Target, the Bifunctional inhibitor/plant lipid transfer protein/seed storage helical domain-containing protein from Amborella trichopoda: MAKNVVLFFTLIVLGSSIAQQTPQCQEMQREEMVRDLTPCLSYLTADVNSPDTLCCSGVQNVNAGANSRDMRQSICVCLKEVANGILNLKDDRAAALPGLCGVKLNIPISKSTDCTK
Starting binder, an antibody Fv: VH: QVQLVQSGAEVKKPGASVKVSCKASGYSIRYHPISWVRQAPGQGIEWMGWIIDENGETNYAQKVQGRVTMTTDRSTSTAYMDLRSLRSDDTAVYYCARGNARLLPDEPPNSSMDVWGQGTTVTVSS VL: DVVMTQSPLSLPVTLGQPASISCRSSQSLLHSNGKNYLNWFQQRPGQSPRRLIYKASNRSSGVPDRFSGSGSGTDFTLKISRVEAEDVGFYYCMQSLQDSATFGGGTKVEIK

A model of the two together, with the target as the first chain:
């Protein structure tokens, strides 16, 4: 009885530690980020030459959520997933977008970002 | 804030047409499909179709194919559903709902439906 | 078309007790991306439908945690852990995997 309880508790703790080492994009975070950045799609795919007000409001919303290391890492994973879903994404435009919207977003909008840093 | 506001109630005779409007605010209709559903009195919800403003693509339920036209006007941020050759069994509350954001093209157009209009009652009586 | 079958059609419940609604689809709702495109909506008397659950198990923003969704493939369940008076109304499942969405027939939840 006591040995089995201790073993079970130990395995739960180890499993929890492993799970917390991998930053994740939760489904609700992803849904909100997709809504925030969808107005940017025409700029990011070069259908228009500049982001509009709705796009820049969305970029500002993403930046406002990046207020801790854990949040920045999860936002990074979300941005990577969103970037990978955009057909014909122009990488130079993704890099320029925060600056065009007056935002210092220290998380790149990129398909290949390492989100553990 | 995101809203869908629909046009007011309509009373029609059989054979007439009705055009229901759905005005979006707080977001761009270009990037979100609009789905239309209806609910007959005391009945469940029946999907009618969707429209994608970005490319004009539509998909209509088989039951209303040939009688329905869905359109958008981006300049007024408004979607429209025009149902023709009305019958008494078209009596229902008609809803618009915001569909999946077009940022992720592998997401089906109906998958979100996170924002709904208030409904438009259409009564078809002889 | 994907046929959605809900059970029960009517669900009288006692306040504070759990409630469970079943939804079955005629085809798998599991997408190749690993997600199940099954949604749950609540319609209170006289109101528009409100999304409760999307992609089988994700609560929409503002939905109380007493609501939960589960299931995969063709069999799905909505649970209310402790029914409150405000939970009275109709509940619908909807598949959103196909371009043509389909709704279940609905389940009326009422306090007995």
């Amino acid at each position: 009885m006591a040995k089995n309880v201790v073993l079970f508790f130990t395995l739960i703790v180890l499993g929890s530690s492993i799970a917390q080492q991998t930053p994740q994009c939760q489904e609700m975070q992803r849904e909100e980020m997709v809504r925030d950045l969808t107005p940017c799609l025409s700029y990011l795919t070069a259908d228009v030459n500049s982001p509009d007000t709705l796009c820049c409001s969305g970029v500002q919303n993403v930046n406002a959520g990046a207020n801790s290391r854990d949040m920045r890492q999860s936002i990074c994973v979300c941005l990577k997933e969103v970037a990978n879903g955009i057909l014909n994404l122009k990488d130079d435009r993704a890099a320029a977008l925060p600056g065009l919207c007056g935002v210092k977003l220290n998380i790149p909008i990129s398909k290949s970002t390492d989100c553990t840093k | 804030q995101v809203q869908l506001v629909q046009s007011g109630a309509e009373v029609k005779k059989p054979g007439a047409s009705v055009k229901v409007s759905c005005k979006a605010s707080g977001y761009s209709i270009r990037y979100h499909p609009i789905s239309w559903v209806r609910q007959a009195p005391g009945q469940g919800i029946e999907w009618m179709g969707w429209i994608i403003d970005e490319n004009g693509e539509t998909n209509y339920a088989q039951k209303v194919q040939g009688r329905v036209t869905m359109t958008t006007d981006r300049s007024t941020s408004t979607a429209y559903m025009d149902l023709r050759s009305l019958r008494s069994d078209d009596t229902a509350v008609y809803y618009c709902a915001r569909g999946n954001a077009r940022l992720l093209p592998d997401e089906p157009p109906n998958s979100s439906m996170d924002v709904w209009g208030q409904g438009t009652t259409v009564t078809v009586s002889s | 078309d994907v046929v959605m079958t809900q059970s029960p059609l009517s669900l009288p419940v006692t306040l504070g007790q759990p409630a469970s609604i079943s939804c079955r689809s005629s085809q798998s709702l599991l997408h190749s991306n690993g997600k199940n495109y099954l949604n749950w909506f609540q319609q209170r008397p006289g109101q528009s439908p409100r999304r409760l659950i999307y992609k089988a198990s994700n609560r929409s923003s503002g939905v109380p945690d007493r609501f939960s969704g589960s299931g995969s493939g063709t069999d799905f369940t909505l649970k209310i852990s402790r029914v409150e008076a405000e939970d009275v109304g109709f509940y619908y499942c909807m598949q959103s995997l196909q371009d043509s969405a389909t709704f279940g027939g609905g389940t009326k939840v009422e306090i007995k």

The Fv sat against a helical face of the target with two characters. One part was charged, with E27, R30, E31 and R35 close together. The other was mostly greasy, formed by V34, L37, L41, V82 and I86, with T38 and P39 at its edge. In the starting design, VL covered mainly the acidic end through K35, R51, Y54, K55 and N58, while the long CDR-H3 of VH reached the greasy part and Y31 of CDR-H1 rested near T38. Residues are numbered sequentially along each chain. No experiment stands behind what follows: the structures were modelled, and each effect was judged by how favorably a structure predictor rated the interface.

The first design carried D114N in VH. D114, in CDR-H3, formed a salt bridge with target R35, although it also lay near the like-charged E31. The D114N variant was predicted to bind the target far worse. The model gave no settled pose for it, so new contacts cannot be read. A likely reason is that asparagine, being neutral, could not replace the salt bridge to R35. D114 stayed.

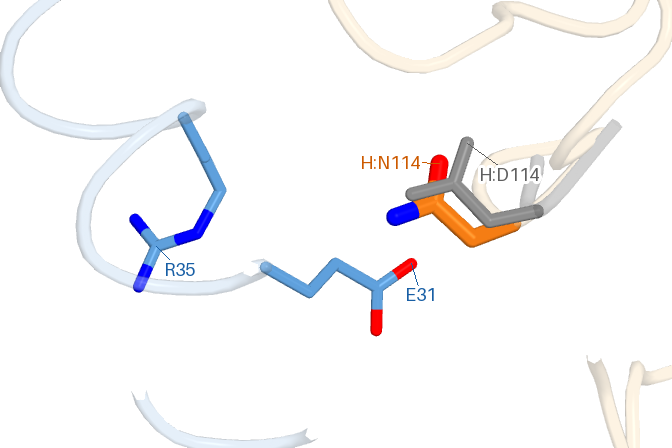
Close-up of D114N in VH with target residues E31 and R35; the old side chain is gray, the new one orange and the target blue. Dashes in these pictures mark polar contacts in a single prediction; the description keeps to bonds found in a majority of the models.

Next came Y31T in VH. Y31, in CDR-H1, lay against T38 and L41 of the target. In the Y31T variant, recognition of the target was predicted to be poorer than in the best design so far. Again the pose was too uncertain to interpret, but threonine is much smaller than tyrosine and probably left part of that surface uncovered. The tyrosine was kept.

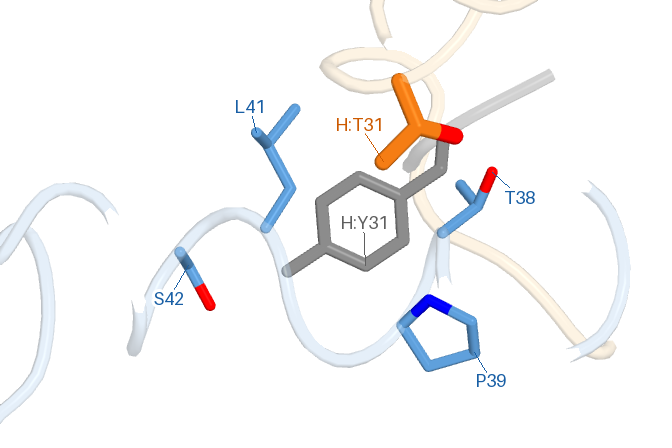
Close-up of Y31T in VH, with target residues T38, P39, L41 and S42.

The third design had Y54F in VL. Y54 is a framework residue next to CDR-L2; it lay against E27 and E31 and hydrogen-bonded to E31. With Y54F, the binder might well bind the target much more avidly, according to the model. F54 gave up the hydrogen bond but kept its contact with both glutamates and added M28. In VH, H32 now touched R35 and A101 reached V34. The gain may reflect a ring without a hydroxyl being better suited to M28, though the shifts in VH could have contributed. Y54F was carried forward.

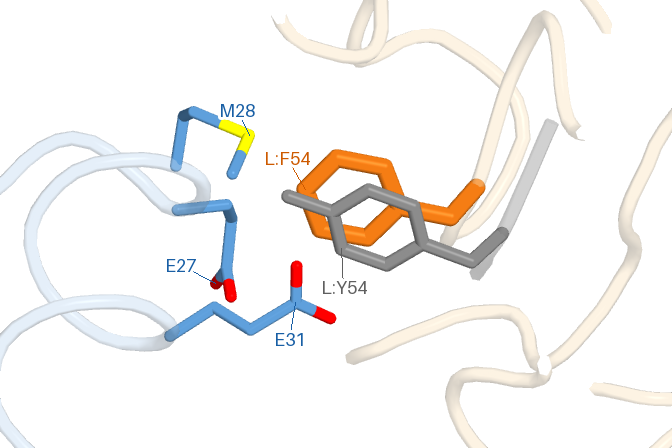
Close-up of Y54F in VL, with target residues E27, M28 and E31.

On that background, N58L was made in VL. N58, in CDR-L2, rested against target E27. Judged against the best design so far, the N58L variant's predicted hold on the target was far looser. No reliable pose came with it, so the contacts do not explain the size of the drop. One plausible factor is that leucine is a poor neighbor for a charged glutamate, where asparagine is polar. N58 stayed in place.

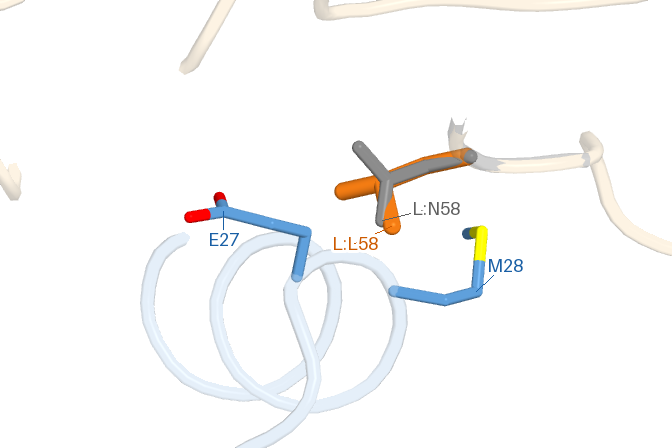
Close-up of N58L in VL, the variant laid onto the earlier design's pose, with target residues E27 and M28.

A101F in VH followed. A101, in CDR-H3, was a small residue touching V34, R35 and T38. After A101F, the binder was predicted to hold on to the target far more loosely than the best design so far did. F101 kept V34 and T38 and gained L41, but lost R35. Its neighbor L103 lost V34, L37 and T38, while P105 picked up G85. The bulky ring probably took space that L103 had used, so the loop lost more than it gained. The alanine was retained.

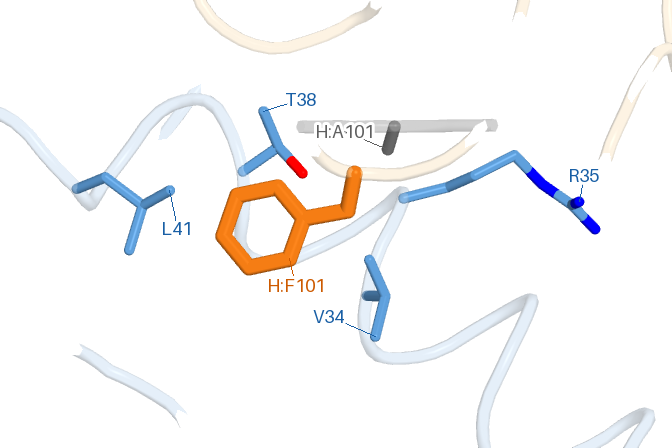
Close-up of A101F in VH, with target residues V34, R35, T38 and L41.

The next replacement was K35R in VL. K35, in CDR-L1, formed a salt bridge with E27 and packed against it, with the like-charged R30 of the target nearby. The K35R variant was predicted to bind the target better. The new arginine kept the salt bridge and also lay along R30, despite the matching charge. In VH, E107 now formed a salt bridge with R30. Arginine's larger, flatter head group may have helped it cover both residues, and E107 may have offset some of the crowded positive charge. K35R joined Y54F in the best design so far.

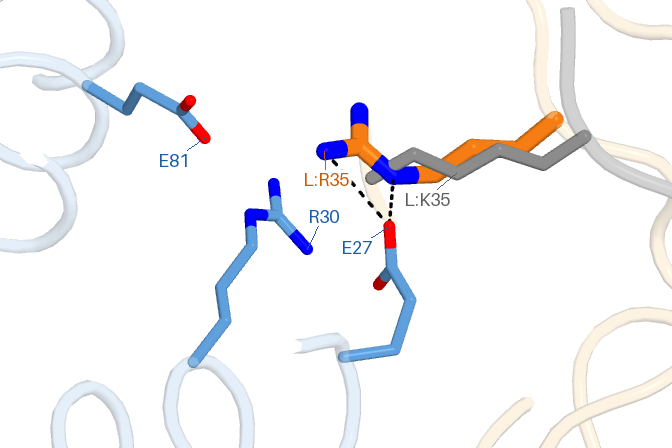
Close-up of K35R in VL, with target residues E27, R30 and E81.

Position 31 of VH was then revisited with Y31L. In this background Y31 lay against T38 and P39. In the Y31L variant, recognition of the target was predicted to be about equal to that of the best design so far. L31 touched the same two residues. Seen beside the threonine variant, this suggests that the position needs a sizeable nonpolar surface more than an aromatic ring. With no clear gain, the tyrosine stayed.

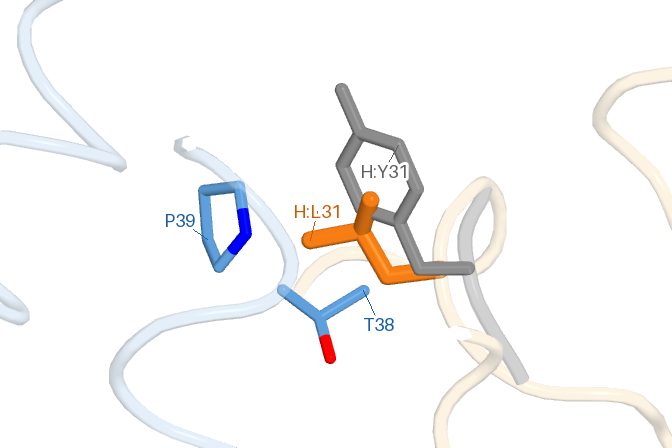
Close-up of Y31L in VH, with target residues T38 and P39.

L104I in VH came next. L104, in CDR-H3, packed into the greasy part of the site against V34, V82, G85 and I86. With L104I, the binder might well bind the target less avidly, the model suggested. I104 kept V82 and G85 but no longer reached V34 or I86. The two side chains are equally greasy, so the difference probably lies in shape: isoleucine branches closer to the backbone. L104 was kept.

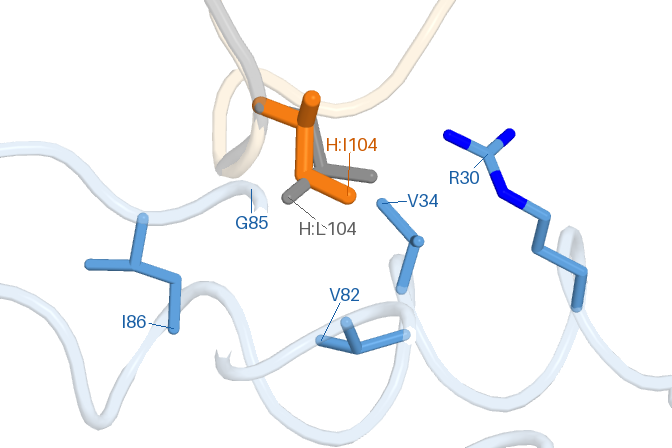
Close-up of L104I in VH, with target residues R30, V34, V82, G85 and I86.

S60W in VL tested a residue at the rim. S60, in CDR-L2, made only slight contact with M28. Judged against the best design so far, the S60W variant's predicted hold on the target was neither firmer nor looser. W60 covered M28 and E31, and S112 of VH gained a hydrogen bond to E31, but L104 of VH lost V82. The added contact at the rim may have been offset by that loss in the greasy part. The serine remained.

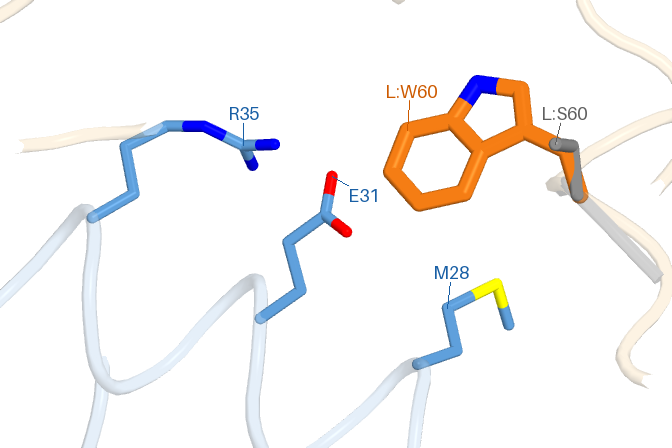
Close-up of S60W in VL, with target residues M28, E31 and R35.

L103P in VH changed the residue with the broadest greasy contact: L103, in CDR-H3, touched V34, L37, T38, L41 and I86. After L103P, the binder was predicted to hold on to the target far more loosely than the best design so far did. P103 kept only L41, and R35 of VL lost its packing on target R30. Proline is smaller and more rigid than leucine, and probably could not fill the same space. L103 stayed.

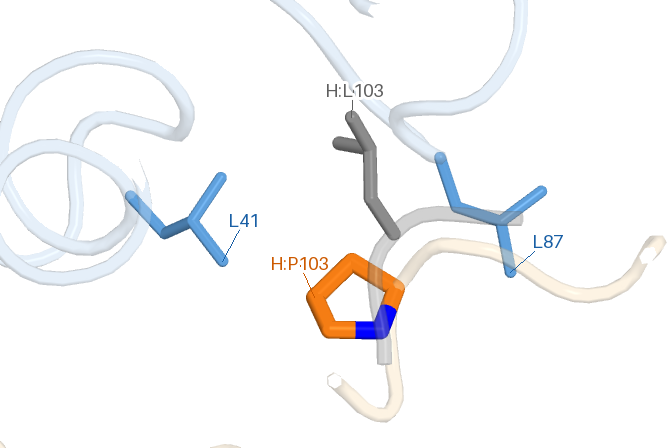
Close-up of L103P in VH, the old binder laid onto the new pose, with target residues L41 and L87.

R98V in VH removed a charge. R98, in CDR-H3, sat near target R35, a pairing of like charges that looks unfavorable on paper. The R98V variant was nevertheless predicted to bind the target far worse. V98 made no lasting contact, and the whole pose shifted: R30 of VH formed a salt bridge with D47 and N100 hydrogen-bonded to the backbone of E31, while H32 and A101 of VH both lost R35. The contacts do not show why R98 mattered so much; they show only that the arrangement changed without it. The arginine was kept.

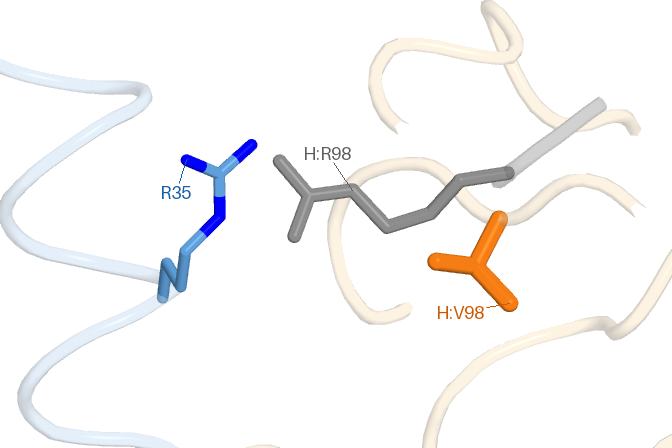
Close-up of R98V in VH, with target residue R35.

K55R in VL exchanged one positive residue for another. K55, in CDR-L2, packed on E27 and formed a salt bridge with it, near the like-charged R30. In the K55R variant, recognition of the target was predicted to be poorer than in the best design so far. R55 kept the salt bridge but lost the packing, and in VH, A101 lost T38 and L104 lost V82. The larger arginine perhaps fitted less well here, so the lysine stayed.

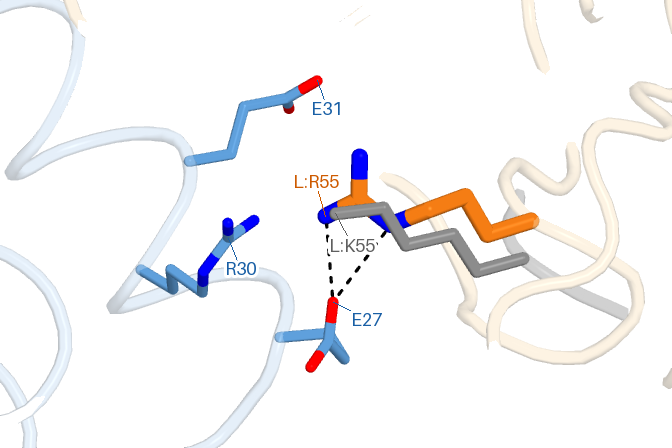
Close-up of K55R in VL, with target residues E27, R30 and E31.

N100M in VH changed a CDR-H3 residue that had no steady contact with the target. With N100M, the binder might well bind the target more avidly, by the model's estimate. M100 now lay against E31 and V34, and S112 of VH gained a hydrogen bond to E31. Methionine's long, nonpolar side chain plausibly suited V34, though S112 may have shared in the effect. N100M was carried forward with Y54F and K35R.

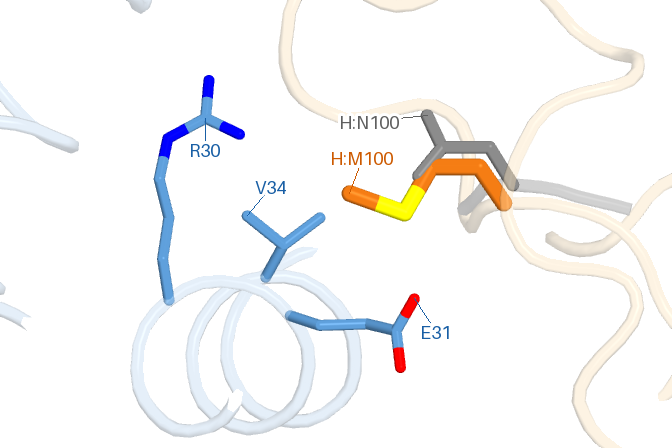
Close-up of N100M in VH, with target residues R30, E31 and V34.

R35Y in VL then altered a position already changed once. The binder's R35 packed on E27 and R30 and formed a salt bridge with E27. Judged against the best design so far, the R35Y variant's predicted hold on the target was looser. Y35 hydrogen-bonded to both E27 and R30, but the salt bridge was gone, and E107 of VH lost its own salt bridge with R30. New contacts from H32, R98 and G99 of VH to target R35 did not make up for this. Losing a positive charge opposite E27 is the likeliest reason. R35 remained in VL.

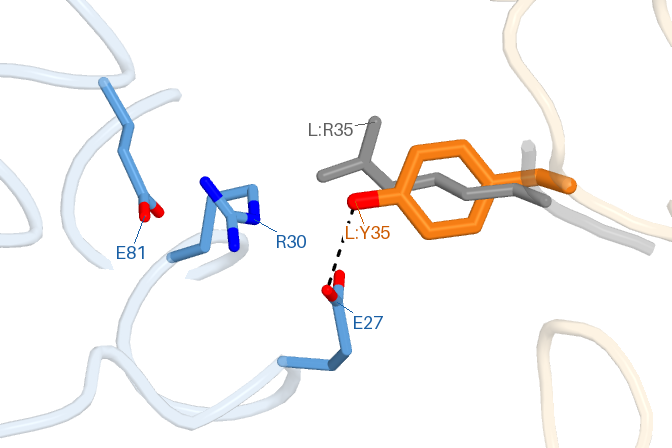
Close-up of R35Y in VL, with target residues E27, R30 and E81.

The best design overall therefore combined Y54F and K35R in VL with N100M in VH, and it was predicted to bind far better than the starting design.

Final binder: VH: QVQLVQSGAEVKKPGASVKVSCKASGYSIRYHPISWVRQAPGQGIEWMGWIIDENGETNYAQKVQGRVTMTTDRSTSTAYMDLRSLRSDDTAVYYCARGMARLLPDEPPNSSMDVWGQGTTVTVSS VL: DVVMTQSPLSLPVTLGQPASISCRSSQSLLHSNGRNYLNWFQQRPGQSPRRLIFKASNRSSGVPDRFSGSGSGTDFTLKISRVEAEDVGFYYCMQSLQDSATFGGGTKVEIK

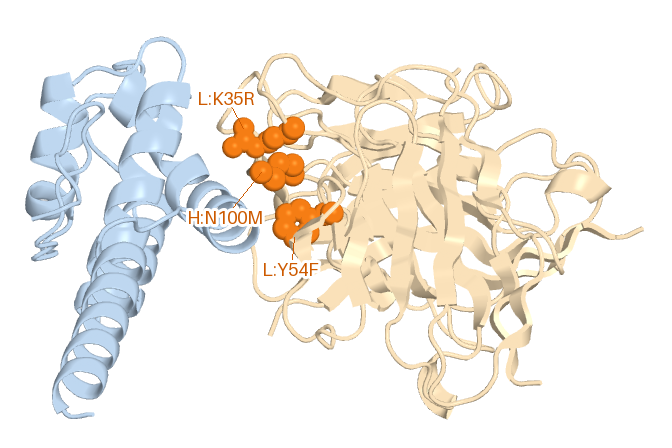
The whole final complex, target pale blue and binder pale orange, with the side chains that differ from the start shown as orange spheres.

Taken together, the predictions favor a binder that matches both characters of this site. Opposite E27, they favor positive charge on VL: arginine at position 35, ahead of lysine or tyrosine, but lysine at 55, ahead of arginine. The same charge was thus not interchangeable between neighboring positions. N58 is better left polar than made leucine, and phenylalanine at 54 did better than tyrosine beside M28. On VH, D114 should keep its negative charge for target R35, and R98 should stay, although its role remains unclear.

Over the greasy part, the predictions favor leucine at 103 and 104, a small alanine at 101, and methionine at 100 reaching V34. Position 31 accepts tyrosine or leucine, but not the smaller threonine. The things to avoid are bulk at 101, proline at 103, and the loss of a charge that pairs with the target. Extra bulk at the rim, as at position 60 of VL, promises little.